The target is the N-terminal formyl transferase domain of a bacterial protein. The site is a largely helical surface with hydrophobic side chains bordered by charged ones, and with short strands and loops alongside. The binder is a 69-residue minibinder that lays two helices against it.

Target sequence: MILARYMQILSNKMCKDFYGKIINIHHSFLPSFKGAKPYHQAYEKGVKILGATAHYVSSELDEGPIIDQSVERVNHSKTPRDLELIGRDLESITLARAVKYHIERRIFINNSKTVIFN

Starting binder sequence: MSEEEEEEEEERKRRLKRALARQEVLAVELVDVKEEMKKNGSSKKLEKKYRRLAKALWEVTDEIREIAQ

A model of the two together, with the target as the first chain:
Amino acid sequence: MILARYMQILSNKMCKDFYGKIINIHHSFLPSFKGAKPYHQAYEKGVKILGATAHYVSSELDEGPIIDQSVERVNHSKTPRDLELIGRDLESITLARAVKYHIERRIFINNSKTVIFN
Amino acid sequence: MSEEEEEEEEERKRRLKRALARQEVLAVELVDVKEEMKKNGSSKKLEKKYRRLAKALWEVTDEIREIAQ
């Protein structure tokens, strides 16, 4: 869907002006699901793991240095709604931890990777 | 770029800075609630606060994406 793609792309000017200041979160599935209703697609595919990835924004969507990731095991007893709730929770807390690390100045970027210090 | 266009872009940057500041506050609060739940156990009050903060965090994050595109 062309409109959904454009809505997800951050402008190059904003990314450059706010380099290292904007953190994004996205679901992390294997296989990767595109388009609407990723948690319904995850249900239909029978995934055993839900994941979330927090990263700094670059000029490409979902391509900046990774800050933090979370995973949770799931099984066939989870409904599409259950997977959505679990997945949204993973996204929220993963994003929150990454932002907290950022404001505490615990993140150092080295060649598109991060090092997190305590 | 016209003067009006420059003013609109500066307002957009100000909106983005405010949204980022809000996201930082919400993120700290959400982590603190989660750590309290791990340390002292969950309660209905803590779970309600957690869900409220998570929803707010998602809303401001969507706002950031919209502003920055």

Binder helix 1 runs from target M14, F18 and I22 across to target A96, V99 and I103, while helix 2 meets target N24, I25, D89 and L95. All complexes here are modeled, so structures and binding outcomes alike are predictions, not measurements. Each mutant is built on the baseline, the best design so far, and its mutations are kept only if it becomes the new baseline.

## Mutant 1: A27I+Y50M

Binder A27 sits against target A96 and V99, and binder Y50 hydrogen-bonds to target D89. The A27I+Y50M form is predicted to grip the target far less tightly. No reliable bound arrangement emerges. Isoleucine may be too bulky for the alanine's space, and methionine cannot donate the hydrogen bond, but the pair does not separate these effects.

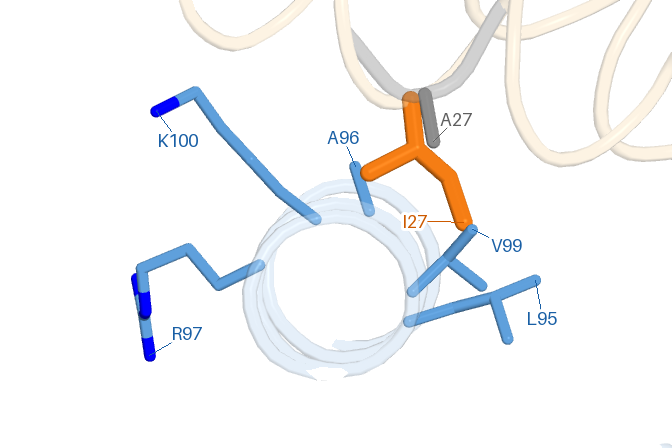
A27I overlaid on the baseline pose near target A96 and V99, with the old side chain gray, the new one orange and target residues blue. Throughout, dashed lines are the polar contacts of just the one model drawn; the text follows the consensus of the predictions, so the two can differ.

## Mutant 2: A68G

Binder A68, at the end of helix 2, only grazes target L10, S11, M14 and I22. Under A68G, predicted binding is essentially unaffected. The glycine forms a backbone-to-backbone hydrogen bond with target L10, and the lost methyl group probably contributes little.

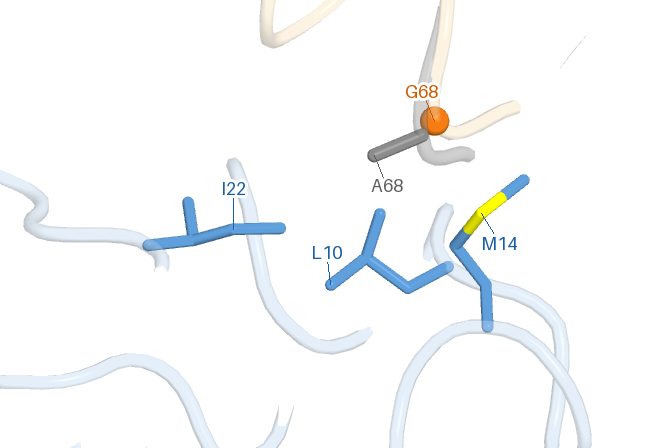
A68G beside target L10, M14 and I22.

## Mutant 3: L30F

Binder L30, in helix 1, rests on target S92, I93 and A96. The computed outcome of L30F is no real change in target engagement. Phenylalanine meets the same residues, so the spot seems to accept a larger hydrophobe without rewarding it.

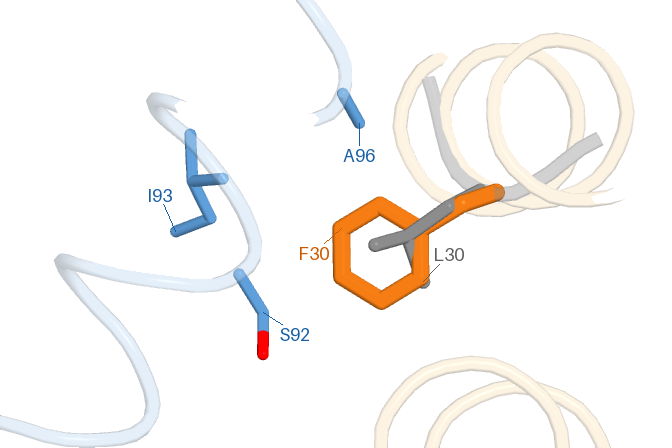
L30F beside target S92, I93 and A96.

## Mutant 4: R12F

Binder R12, in helix 1, lies against target M14. Predicted binding after R12F is worse than the baseline's. The ring still touches M14, while binder E9 ends up near target D17. That like-charge approach and the loss of a positive charge may hurt, though the contacts give no firm explanation.

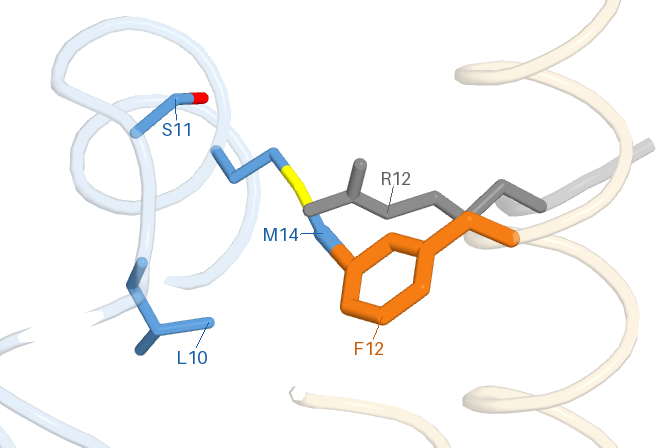
R12F beside target L10, S11 and M14.

## Mutant 5: L30I+L57A

Binder L30 covers target S92, I93 and A96, and binder L57 reaches from helix 2 to target L95 and A96. The modeled effect of L30I+L57A is unfavorable for binding. I30 keeps only A96, and A57 scarcely reaches L95. Thinner packing over this target helix is the likely cost, and either mutation could be responsible.

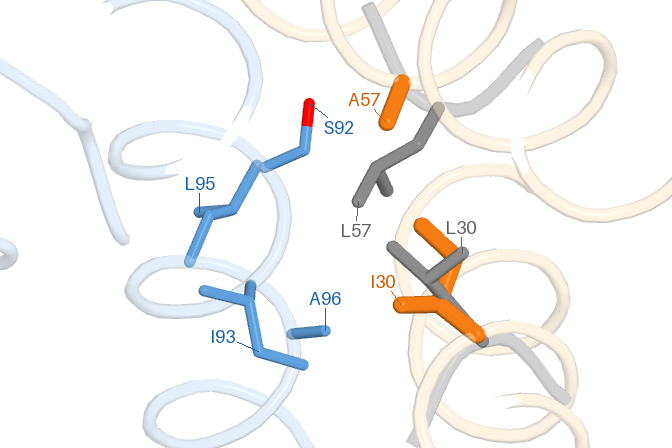
L30I+L57A beside target S92, I93, L95 and A96.

## Mutant 6: A68I

This mutation puts a branched side chain where binder A68 skims target L10, S11, M14 and I22. Variant A68I has higher predicted affinity than the baseline. The isoleucine nestles against target M14, I22 and V57, and its backbone hydrogen-bonds to target S11. Binder Q23 also gains a hydrogen bond to the backbone of target I23. Isoleucine probably fills a hydrophobic hollow that alanine and glycine leave open. A68I becomes the baseline.

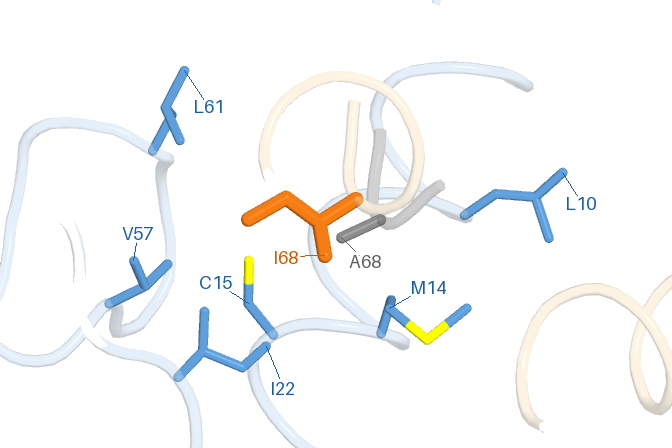
A68I beside target M14, I22, V57 and L61.

## Mutant 7: E24D

Binder E24, in helix 1, leans on target V99 and I103. The E24D form is expected to hold the target about as tightly as the baseline. The shorter aspartate keeps I103 but lets go of V99, which suggests that this contact matters little.

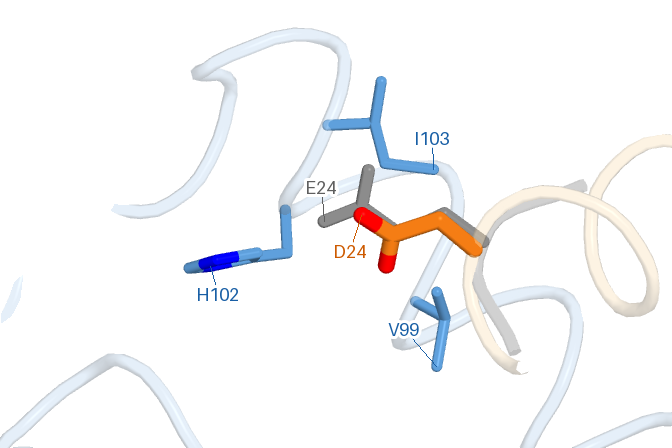
E24D beside target V99, H102 and I103.

## Mutant 8: Y50N

Binder Y50, in helix 2, lies against target D89 and hydrogen-bonds to it. Under Y50N, modeled binding stays about the same. Asparagine hardly reaches D89, but binder K34 now forms a salt bridge with it. Either the tyrosine's bond is dispensable or the lysine compensates.

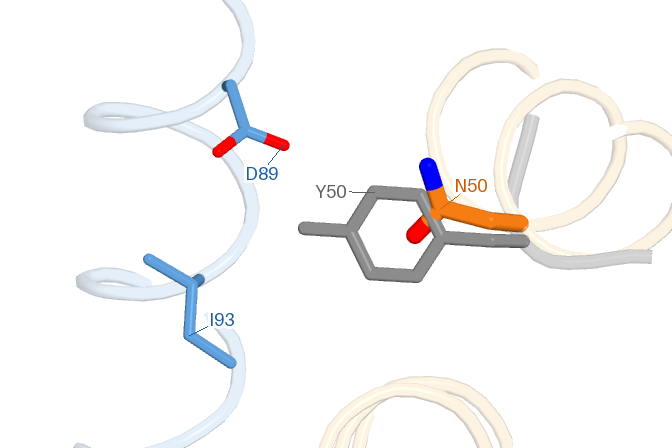
Y50N beside target D89 and I93.

## Mutant 9: A27Y

Binder A27 points its methyl group at target A96 and V99. The predicted outcome of A27Y is a large loss of engagement. The model finds no convincing placement for the binder. With only this position changed, the likely reading is that the helices approach too closely here to admit a ring. A27I may have posed a similar problem.

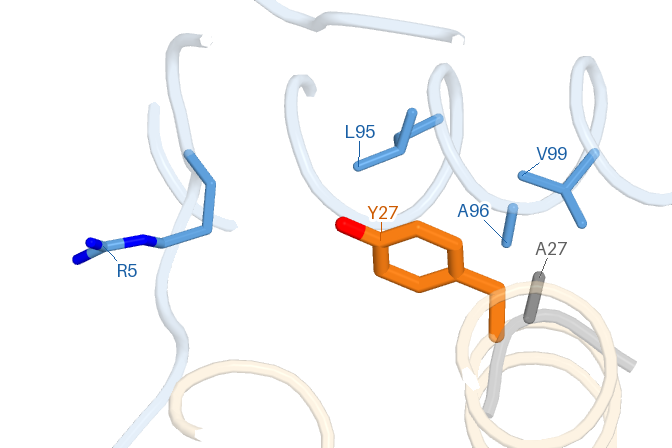
A27Y beside target L95, A96 and V99.

## Mutant 10: R65I

Binder R65, in helix 2, hydrogen-bonds to target N24 and the backbone of I25, and touches target L61. Computed binding after R65I falls far below the baseline's. The binder settles differently, with I65 against target L3 and Y6, and binder K13 loses its salt bridge to target D17. Arginine's long reach and hydrogen-bond donors, both absent in isoleucine, probably anchor the binder to the target's strand.

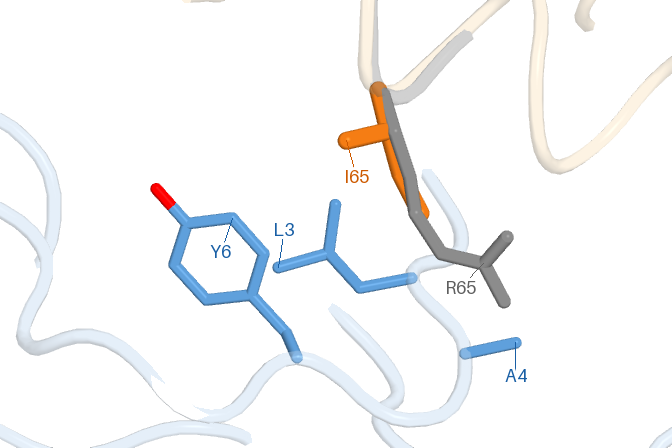
R65I near target L3, A4 and Y6, with the old binder overlaid on the mutant's pose.

## Mutant 11: L16K

Binder L16, in helix 1, contacts target M14 and F18. The predicted effect of L16K on binding is strongly unfavorable. Lysine finds no lasting partner, the binder moves, and the salt bridge to target D17 disappears. Burying a charge against this hydrophobic patch is probably too costly.

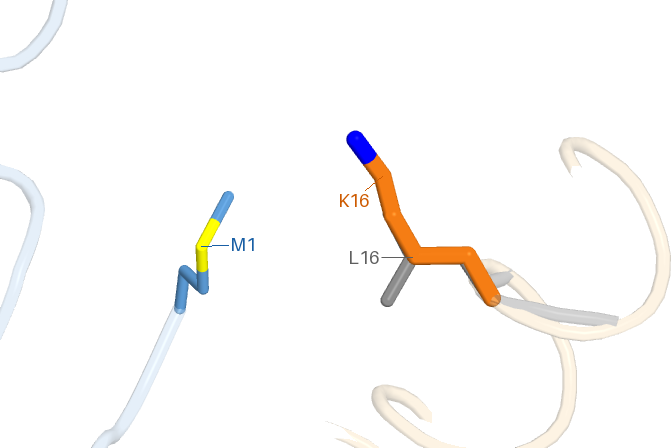
L16K with target M1, with the old binder overlaid on the mutant's pose.

## Mutant 12: L16M+E24A

Binder L16 touches target M14 and F18, and binder E24 touches target V99 and I103. Variant L16M+E24A has a predicted affinity similar to the baseline's. Methionine keeps the leucine's partners and adds target I22, while alanine retains only I103. Both mutations may be harmless, or a gain may offset a loss.

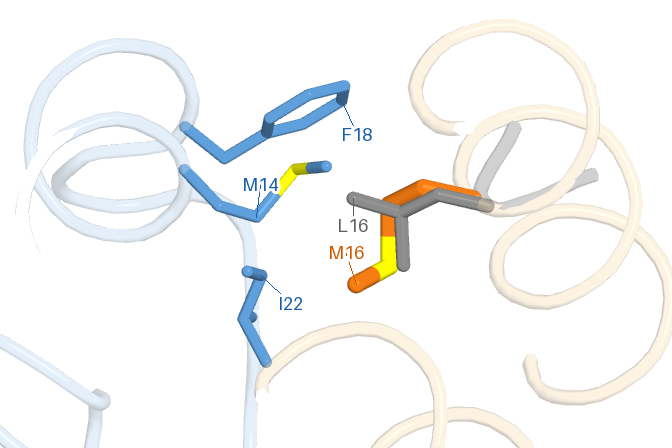
L16M beside target M14, F18 and I22.

## Mutant 13: E24Y+V31L

Binder E24 borders target V99 and I103, while binder V31, further along helix 1, meets target A96, R97 and K100. The E24Y+V31L form is predicted to grip less tightly. Tyrosine adds hydrogen bonds to target H102 and the backbone of K21, and leucine keeps the valine's partners. However, binder L30 and L57 both lose target A96. The added bulk at either position may lift the binder off that helix, outweighing the new bonds.

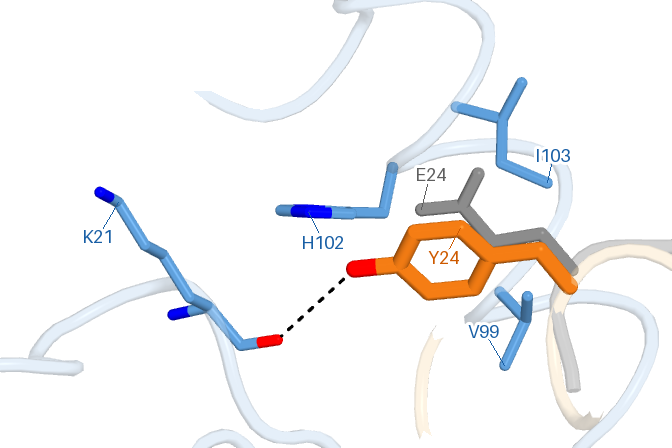
E24Y beside target K21, V99, H102 and I103.

## Mutant 14: V28W+K34Y

In helix 1, binder V28 just brushes target I103, and binder K34 lies on target I93. Under V28W+K34Y, predicted binding is much worse. Tryptophan reaches target K100 and E104, and tyrosine stays on I93. But the binder is displaced, losing the contact of its R12 with target M14 and the salt bridge to target D17. One or both rings may gain local contact at the expense of the overall fit.

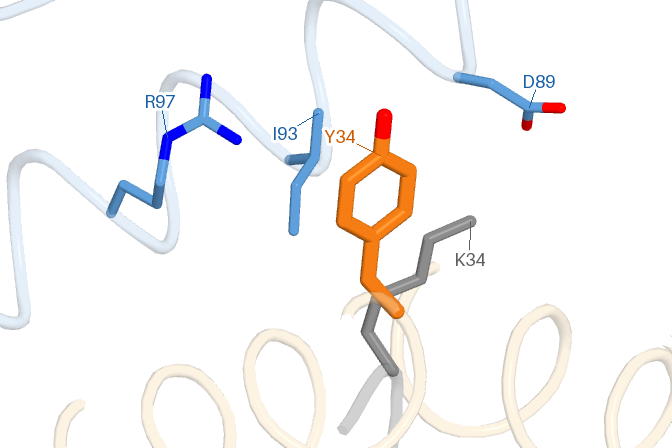
K34Y beside target D89, I93 and R97.

## Mutant 15: K13R+E24L

Binder K13 forms a salt bridge with target D17, touches target F18 and sits near the target's own K13. Binder E24 rests on target V99 and I103. The modeled outcome of K13R+E24L is a large loss of engagement. Arginine keeps the salt bridge, and leucine keeps the glutamate's partners. Binder L16 loses target M14 and binder Q23 loses target V99, but these small changes do not explain so large a drop.

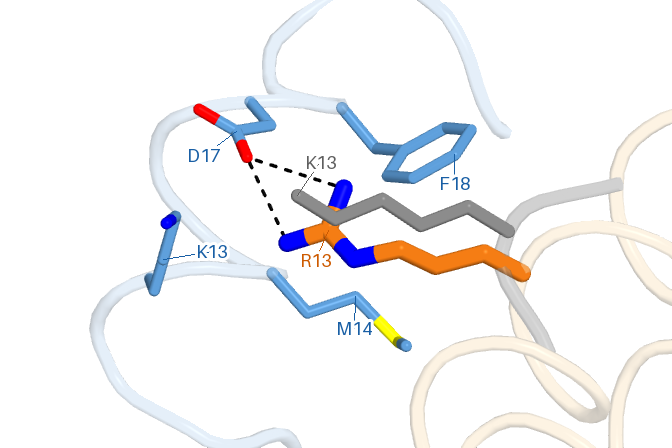
K13R beside target K13, M14, D17 and F18.

## Mutant 16: K13E+L20I

Binder K13 pairs with target D17, and binder L20, also in helix 1, sits on target F18 and I22. Expected binding after K13E+L20I is worse than the baseline's. The binder repositions: E13 has no stable partner, I20 meets target M1, and binder L16 leaves target M14 and F18. Repulsion between glutamate and D17 is a plausible cause, though isoleucine's different branching could also contribute.

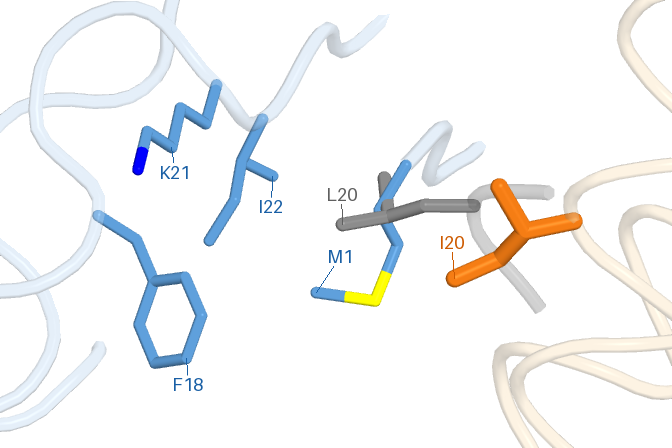
L20I with target M1, F18, K21 and I22.

## Mutant 17: L16M+W58M

Binder L16 contacts target M14 and F18, while binder W58, in helix 2, makes only glancing contact with target R88 in this baseline. The computed effect of L16M+W58M is favorable for binding. M16 again adds target I22, and M58 settles against target I25 and S92. A flexible methionine may fit where the rigid tryptophan ring cannot. The neutral result of L16M+E24A points toward W58M, but neither mutation is tested alone. Both join A68I in the baseline.

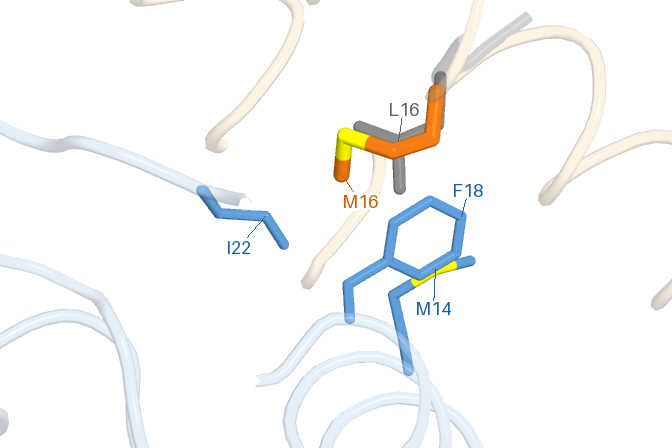
L16M beside target M14, F18 and I22.

## Mutant 18: A27Q

Binder A27 still faces target A96 and V99. Variant A27Q has far lower predicted affinity than the baseline. No dependable complex is modeled. Glutamine is flexible and polar, unlike isoleucine or tyrosine's rigid ring, so size is the likeliest problem shared by all three replacements.

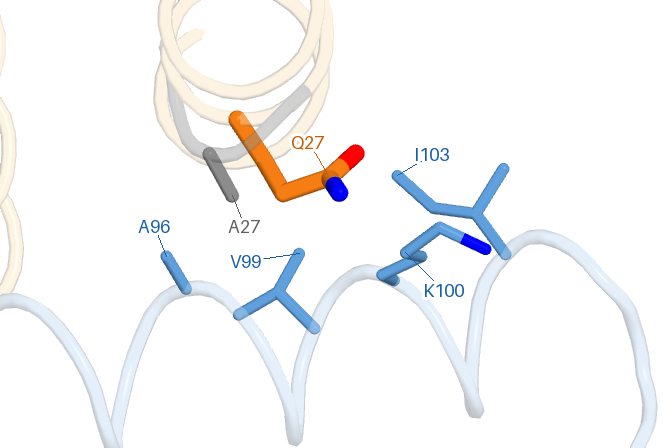
A27Q beside target A96, V99, K100 and I103.

## The resulting design

The best design overall is mutant 17, carrying L16M+W58M+A68I. Its interface is modeled with confidence, and it is predicted to bind far better than the starting binder.

Final binder sequence: MSEEEEEEEEERKRRMKRALARQEVLAVELVDVKEEMKKNGSSKKLEKKYRRLAKALMEVTDEIREIIQ

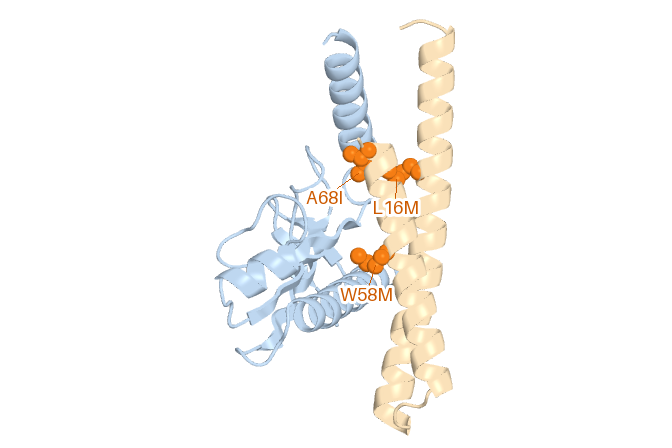
The whole final complex, with the target pale blue, the binder pale orange and side chains that differ from the start shown as orange spheres.

## What this target wants

The predictions favor hydrophobic side chains over the patch formed by target M14, F18, I22 and V57: methionine or leucine at binder position 16, the existing leucine at 20, and isoleucine at 68. Against the target helix bearing S92, L95, A96 and V99, they favor alanine at 27, leucine or phenylalanine at 30, and keeping L57. Methionine at 58 appears to suit the space by target I25 and S92. The evidence for 20, 57 and 58 comes only from paired mutations.

Among polar contacts, the models favor arginine at binder position 65 for target N24 and the I25 backbone, arginine over phenylalanine at 12, and, less certainly, lysine at 13 opposite target D17. Positions 24 and 50 tolerate smaller residues.

They disfavor enlarging position 27, placing a charge at 16 and removing the hydrogen-bond donors at 65. Added bulk at 24, 28, 31 and 34 also appears only in mutants predicted to bind worse, so a new contact seems worth having only when the rest of the interface stays seated.